# Mutating a helical minibinder against a DUF1795 domain protein

The target is a DUF1795 domain-containing protein from Planctomycetia: MNTFERDRIVIRYPTNWTVDEAEDPESGGWTVTVSSPDTAFFMMSLQPDARDPGDLADQTLEALKGEYKELDSEEVMETICGQPAIGFNADFLTVDTATNCRVRCMDTFAGPLLLLTQVSEYDREQNEPVLNAIIKSLNVDAE

The starting design is a 91-residue minibinder: EETAFERLVAAFKAEPSPLMERFEDETEEEDGEERFQRYIRIMRQFNQAIVKIIVMLVSLRNRGGGGDDVDRLEEVVEEFREEREEMERRR

A model of the two together, with the target as the first chain:
């Protein structure tokens, strides 16, 4: 397992998954994507300029609906890393398969944090447990 | 000076599109099964790229003052959507 850490936020991920980072120096925000060898991926995005986790989740859902017109969604509230998280589960069709996308937003010391997982039905059995494990490894108060 | 978001936008708007360029380069002299498998791989990459762009759009809108950046990113999404539709017609 490899570790990603930034702004006291930590996740662990498989060594054969690849990491891509982007940052926005103007806001202090950043986005990390951890991609499987297939198309499944986990994304974590720190968005300091977002109003709050609920608004961030709503904005993200509306943007997804703009791209995937027949998207089905359901709101979800749960606890992640001991913190309240609010978001949604979404299902939509891509060209060749059904795709599941899960978004969870929460407060952190560094600001609102967006977590996203995406997996297609082709590799869901193999990769969804890995995505769940990455989320389970989340620590937002690491030192 | 160029932000990470501006670099991503530039990469997607580069001529030819990085995703479309890969598709065109790999389809020459392929048999039907190889072409179909390449098409599936490329379309999956499109989906991943679009979702990343969506998260960046949310970030830009929250930052404020980024109306031009939002318009540019929305144009990139439209270009990818059109490319996706074109590839679907070619399968």
């Amino acid at each position: 397992m490899n570790t990603f850490e930034r702004d006291r936020i930590v996740i662990r991920y498989p060594t054969n998954w690849t990491v891509d980072e982007a940052e926005d120096p103007e806001s202090g925000g950043w986005t990390v994507t951890v991609s499987s060898p297939d198309t499944a991926f986990f994304m974590m995005s720190l968005q300091p300029d977002a109003r709050d986790p609920g608004d961030l989740a709503d904005q993200t859902l509306e943007a997804l609906k703009g791209e995937y017109k027949e998207l089905d969604s359901e709101e979800v509230m749960e606890t992640i890393c001991g913190q309240p998280a609010i978001g949604f589960n979404a299902d939509f069709l891509t060209v060749d398969t059904a795709t599941n996308c899960r978004v969870r937003c929460m407060d952190t010391f560094a600001g609102p944090l967006l977590l996203l997982t995406q997996v297609s039905e082709y590799d869901r059995e193999q990769n969804e447990p890995v995505l769940n494990a990455i989320i389970k490894s989340l620590n937002v108060d690491a030192e | 000076e160029e932000t990470a978001f501006e670099r991503l936008v530039a990469a997607f708007k580069a001529e030819p599109s990085p995703l479309m360029e890969r598709f065109e380069d790999e389809t020459e002299e392929e048999d039907g099964e190889e072409r179909f498998q390449r098409y599936i791989r490329i379309m999956r990459q499109f989906n991943q790229a679009i979702v990343k762009i969506i998260v960046m759009l949310v970030s830009l809108r929250n930052r404020g003052g980024g109306g031009d950046d939002v318009d540019r990113l929305e144009e990139v999404v439209e270009e990818f959507r059109e490319e996706r539709e074109e590839m679907e017609r070619r399968r």

The binder lays its second helix across the target's sheet. In the middle, binder V51 and V55 meet a hydrophobic patch formed by target F41, M43, L114 and L116, bordered by a target helix carrying Q59, T60, A63, L64 and E67. One end of the binder helix lies by the target loops around T39 and V95, the other by the acidic target residues D24 and E26.

The structures and binding outcomes described here are all computed, not measured. Each trial mutates the reference, meaning the best binder so far.

## Trial 1

I40L, N47Q and R61K go into the starting design. I40 rests on target D96, N47 hydrogen-bonds to target Y68 and touches T94, and R61 has no lasting contact. Predicted binding is essentially unchanged, so the reference stays. Glutamine keeps both of asparagine's partners, while leucine only grazes target V95 and D96. These conservative changes seem to add little.

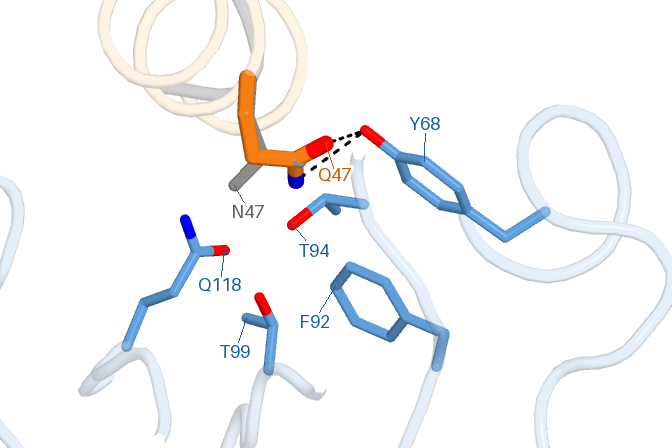
N47Q near target Y68 and T94, with the old side chain gray, the new one orange and target residues blue. Only one of the repeated predictions is pictured each time, with dashes for its possible hydrogen bonds; the text goes by what most predictions agree on, which may be fewer bonds.

## Trial 2

V58I enlarges a helix 2 residue that leans on target Q59. The mutation is predicted to boost binding greatly, and this design becomes the reference. Isoleucine keeps target Q59 and also reaches T60, although binder I54 loses target A63. The extra carbon probably improves the fit against the target helix, though the contact change is modest for so large a gain.

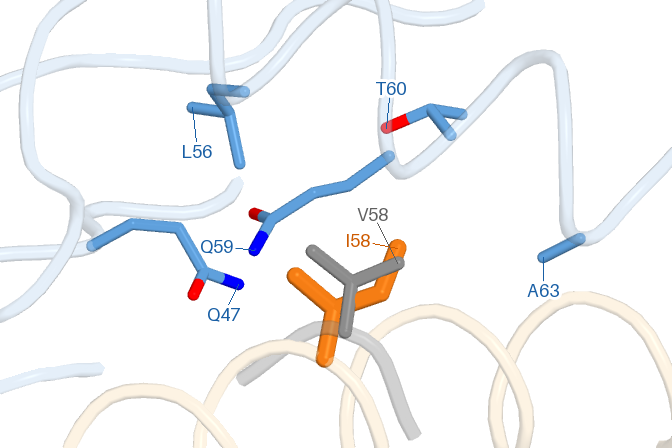
V58I beside target L56, Q59 and T60.

## Trial 3

This trial combines M43I, N47Q and L60M. Binder M43 sits against target V95, N47 now only brushes target Y68, T94 and V95, and L60 grazes target D24. The variant ranks worse. The binder shifts, I43 scarcely reaches target V95, and neither of the other new residues makes a firm contact. A shorter, branched residue at 43 may fit poorly, but its effect is not isolated.

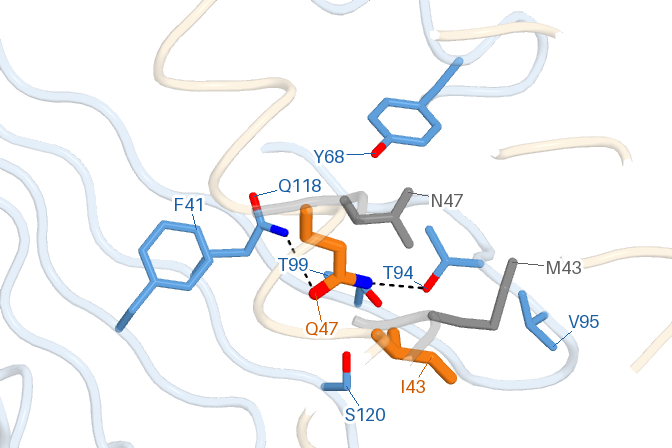
N47Q and M43I with target F41, T94 and V95.

## Trial 4

I40E, I58F and N62D span helix 2. I40 contacts target V95 and Y122, I58 contacts target Q59 and T60, and N62 lies on target D49 and A50 while hydrogen-bonding to Q59. Predicted binding is far weaker, and no reliable pose emerges. Carboxylates near acidic target loops, or a ring crowding the target helix, are plausible causes.

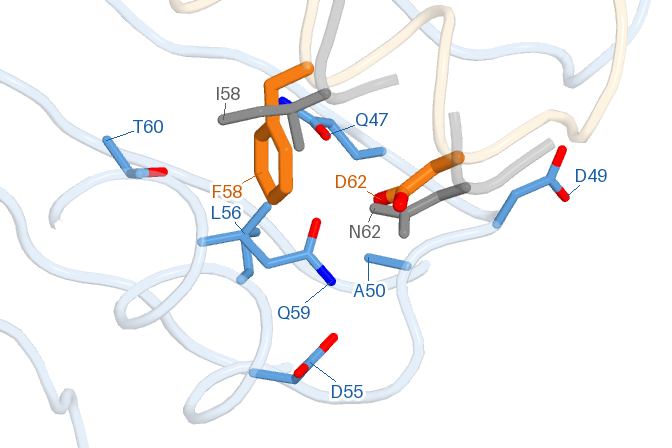
I58F and N62D with target D49, D55, Q59 and T60.

## Trial 5

A4H changes a helix 1 residue that touches target E23. It ranks about level with the reference and is not kept. Histidine hydrogen-bonds to the backbone of target E23 and reaches P25, but these peripheral contacts apparently count for little.

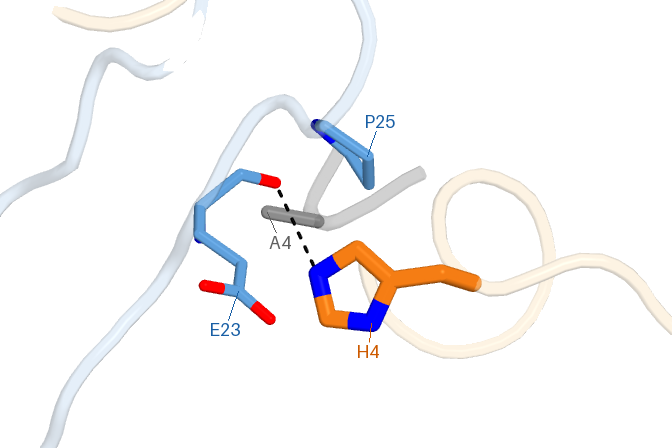
A4H near target E23 and P25, with the old binder laid onto the new pose.

## Trial 6

N47I, V51Y and V55F fall on successive turns of helix 2. N47 skims target Y68, T94 and V95, and V51 contacts target F41 and L116. V55 touches target M43, with its backbone hydrogen-bonded to target Q47. Predicted binding is stronger, and all three mutations enter the reference.

I47 now rests on target F41. Y51 fits among target F41, M43, L64 and L116 and hydrogen-bonds to Y68 and Q118. F55 covers target T31, M43, S45 and L114, keeping the backbone bond. The rings probably fill space the valines left open, though the credit belongs to the set.

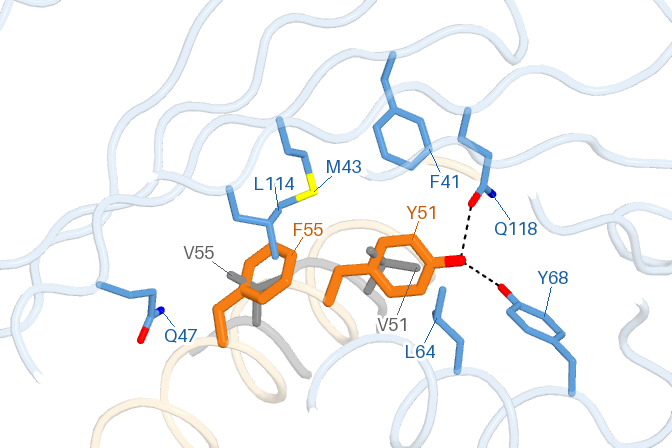
V51Y and V55F among target F41, M43, Y68, L114 and Q118.

## Trial 7

Here the mutations are R44I, I54L and F55Y. R44 lies against target S35 and F41 and hydrogen-bonds to the backbone of S36 and D38. I54 touches target A63, and F55 covers the patch around target M43. The combination is predicted to diminish binding. The binder docks differently, with I44 on target T60, A63 and L64, and Y55 on target T39 and V95. Losing arginine's backbone bonds may release the original pose.

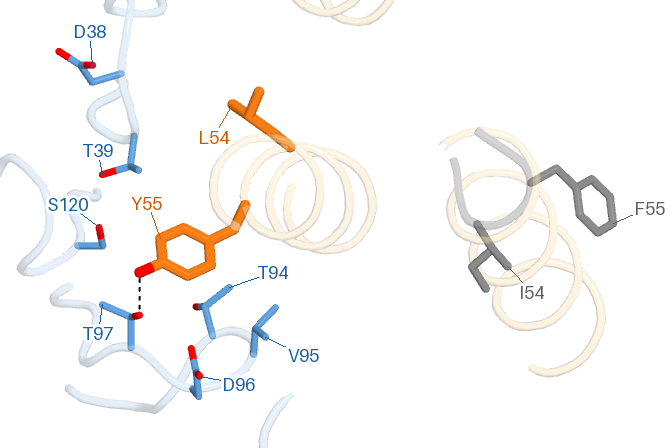
F55Y and I54L near target D38, T39 and V95, with the old binder laid onto the new pose.

## Trial 8

Y39R and E88K accompany Y51F. Y39 grazes target V95 and D96, E88 grazes target T94, and Y51 hydrogen-bonds to target Y68 and Q118 from the central patch. This design ranks worse. F51 keeps much of the hydrophobic packing but cannot form either bond. Neither new charge finds a steady partner, and binder R91 loses its salt bridge to target D96. The missing hydroxyl is one likely contributor.

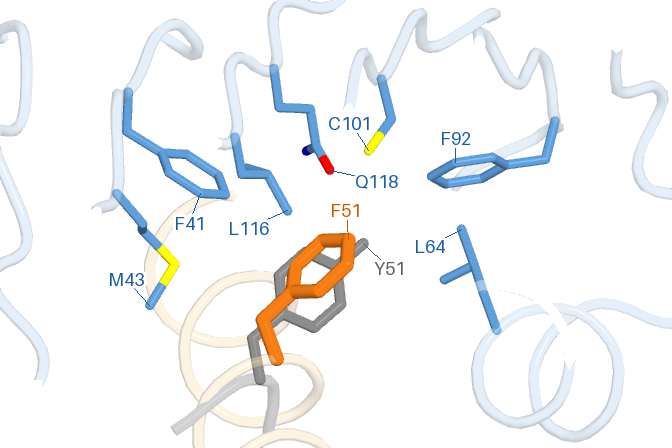
Y51F among target F41, M43, L64, L116 and Q118.

## Trial 9

I40A is joined by Y51K and F55K. I40 contacts target D38, T39, V95 and Y122, while the two rings cover the sheet around target F41 and M43. These changes are predicted to weaken binding sharply, leaving no dependable placement for the binder. Burying two lysines on a hydrophobic surface is probably too costly.

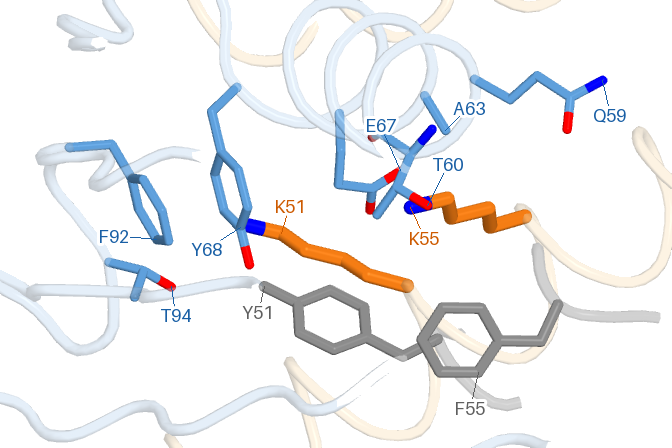
Y51K and F55K with target T60, E67 and Y68, the variant laid onto the earlier design's pose.

## Trial 10

L8I, I54T and R84L alter one residue in each helix. L8 brushes target E23 and P25, I54 touches target A63, and R84 forms a salt bridge with target E67. The ranking hardly moves, and the reference stands. I8 and T54 make only light contact, the salt bridge disappears, and Y51 loses target Y68, while Y39 gains a hydrogen bond to target D96. The lost contacts seem either dispensable or compensated.

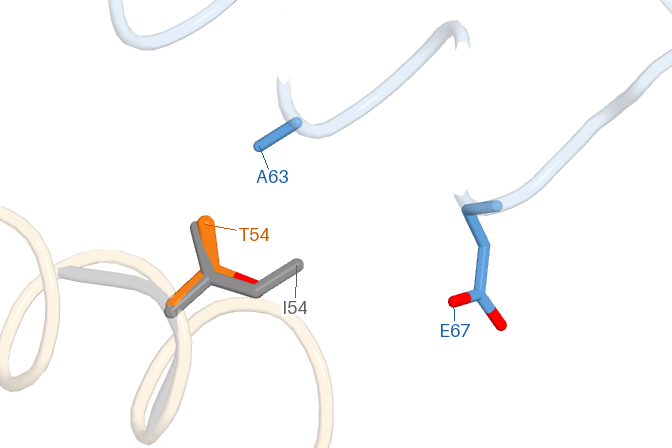
I54T beside target A63 and E67.

## Trial 11

R44I, R63K and R84K replace three arginines. R44 holds the backbone of target S36 and D38, R63 pairs with target D24 and E26, and R84 with target E67. Predicted binding is weaker. The pose changes, I44 again lands on target T60, A63 and L64, and neither lysine makes steady contact. R44I is the only mutation shared with trial 7, which suggests that R44 helps set the binder's orientation.

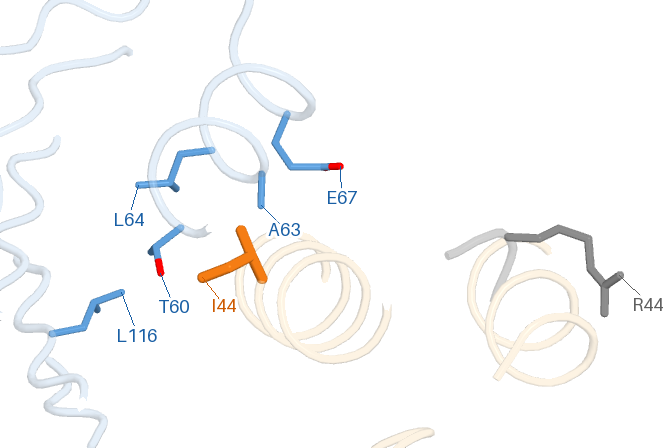
R44I near target T60, A63 and L64, with the old binder laid onto the new pose.

## Trial 12

L8N, Y51F and R63N are made together. L8 skims target E23 and P25, Y51 bonds to target Y68 and Q118, and R63 bridges to target D24 and E26. The variant ranks far worse. N8 gains a hydrogen bond to the backbone of target E23, but F51 lacks tyrosine's bonds and N63 retains only target D49. Removing polar interactions at two sites may compound the cost.

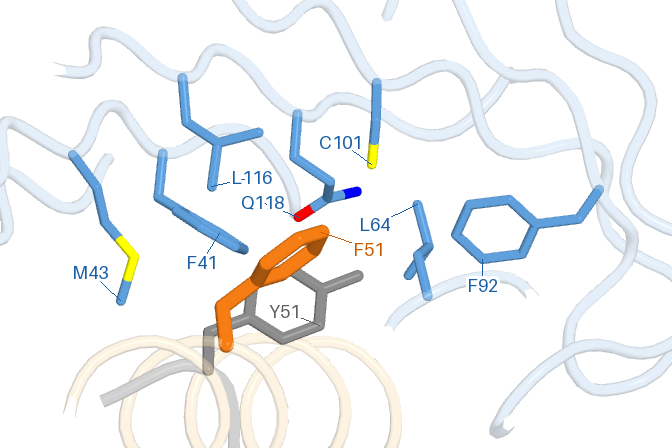
Y51F with target M43, L64, C101 and L116.

## Trial 13

This variant carries Y39N, I40Y and N62D. Y39 lightly touches target V95 and D96, I40 sits among target D38, T39, V95 and Y122, and N62 meets target D49, A50 and Q59. The set is predicted to weaken binding. N39 loses contact, and Y40 lies on target T39, V95 and S120. D62 keeps asparagine's contacts but sits close to target D55. That repulsion may matter, consistent with trial 4, though neither trial isolates it.

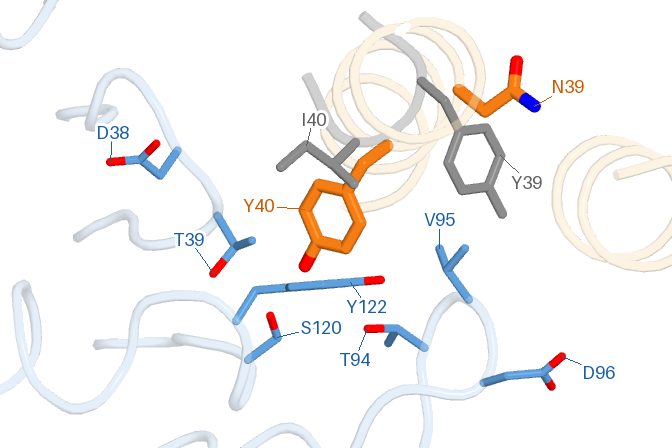
I40Y and Y39N near target T39, V95, S120 and Y122.

## Trial 14

R44K alone changes the residue that rests on target S35 and F41 and bonds to the backbone of S36 and D38. Predicted binding is about the same, so arginine stays. Lysine preserves both backbone bonds and contacts target T39 and F41. A long, positively charged donor appears sufficient here.

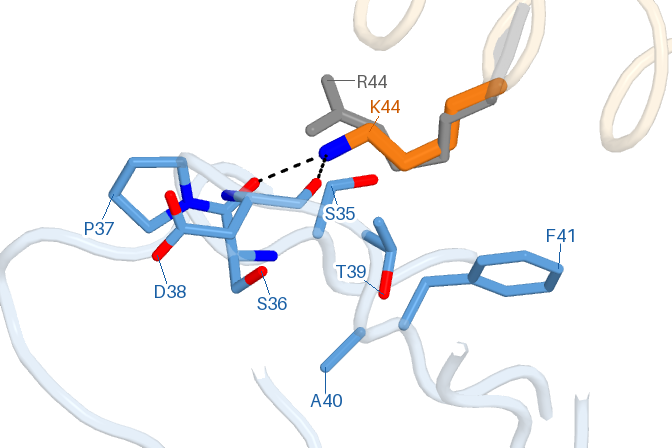
R44K beside target S36, D38, T39 and F41.

## Trial 15

The mutations are I40V, R44Y and F55K. I40 nestles by target V95 and Y122, R44 holds the target loop at S36 and D38, and F55 covers target M43 and L114. Predicted binding is much weaker, with no trustworthy pose. As in trial 9, lysine on the hydrophobic patch is suspect, though losing R44 could also contribute.

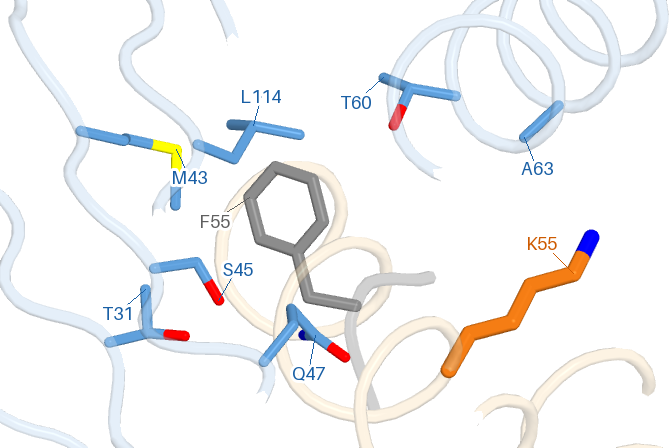
F55K with target T31, M43 and L114, the variant laid onto the earlier design's pose.

## Trial 16

S59V replaces a helix 2 serine that hydrogen-bonds to target D24. The mutation is predicted to diminish binding. Valine merely brushes target D24, S27 and Q47, and Y51 loses target Y68, although R63 gains a salt bridge to target D49. A branched, nonpolar group probably suits this polar corner poorly.

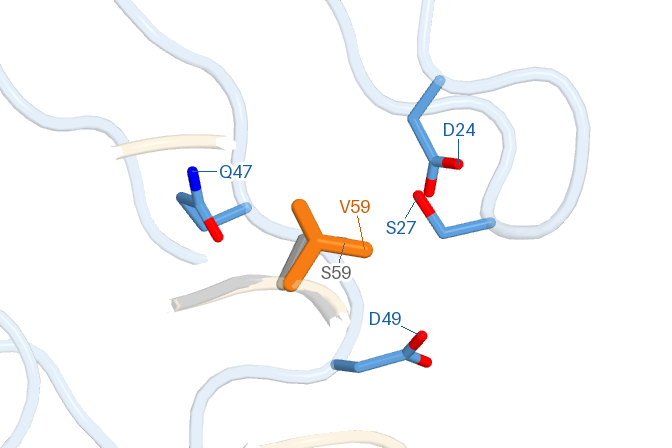
S59V near target D24, S27 and Q47.

## Trial 17

M56R, S59A and R84K are combined. M56 lies on target A22 and D24, S59 bonds to target D24, and R84 pairs with target E67. The variant ranks alongside the reference and is not adopted. A59 gives up serine's bond, but R56 forms a salt bridge with target D24 and bonds to the backbone of E23. K84 switches to a hydrogen bond with target T94. Arginine may compensate for the serine, or alanine may simply fit better than valine.

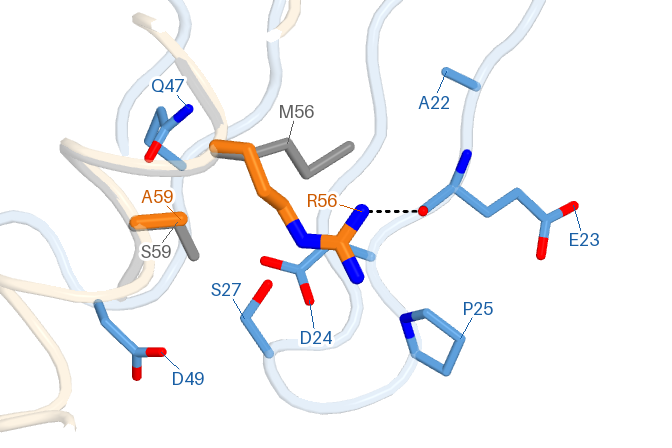
M56R and S59A with target E23, D24 and Q47.

## The final design

The best design comes from trial 6 and ranks far better than the start. It carries N47I, V51Y, V55F and V58I: EETAFERLVAAFKAEPSPLMERFEDETEEEDGEERFQRYIRIMRQFIQAIYKIIFMLISLRNRGGGGDDVDRLEEVVEEFREEREEMERRR

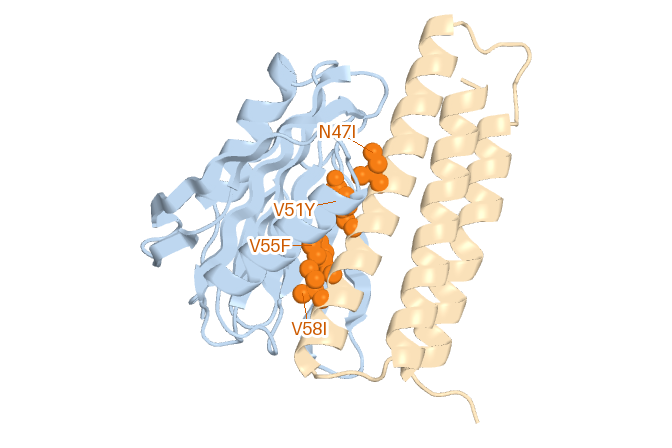
The final complex, with the target pale blue, the binder pale orange and side chains that differ from the start as orange spheres.

## What this target wants

The predictions favor a helix with a large hydrophobic center and polar anchors toward its ends. At the center they favor binder I47, Y51 and F55 as a group over the target's sheet, with tyrosine's hydroxyl reaching target Q118. Isoleucine at 58, against the target helix, gives the clearest single gain.

At one end, the favored designs keep I40 near target V95 and Y122, and arginine or lysine at 44 to hold the backbone of target S36 and D38. At the other, they keep a small residue at 59, a neutral N62, and R63 facing target D24 and E26. Binder positions 4, 8, 54 and 84 appear more tolerant.

The predictions disfavor valine at 59. On the evidence of combined mutations, they also argue against lysine at 51 or 55, phenylalanine in place of Y51, isoleucine at 44, and aspartate at 62 beside target D55.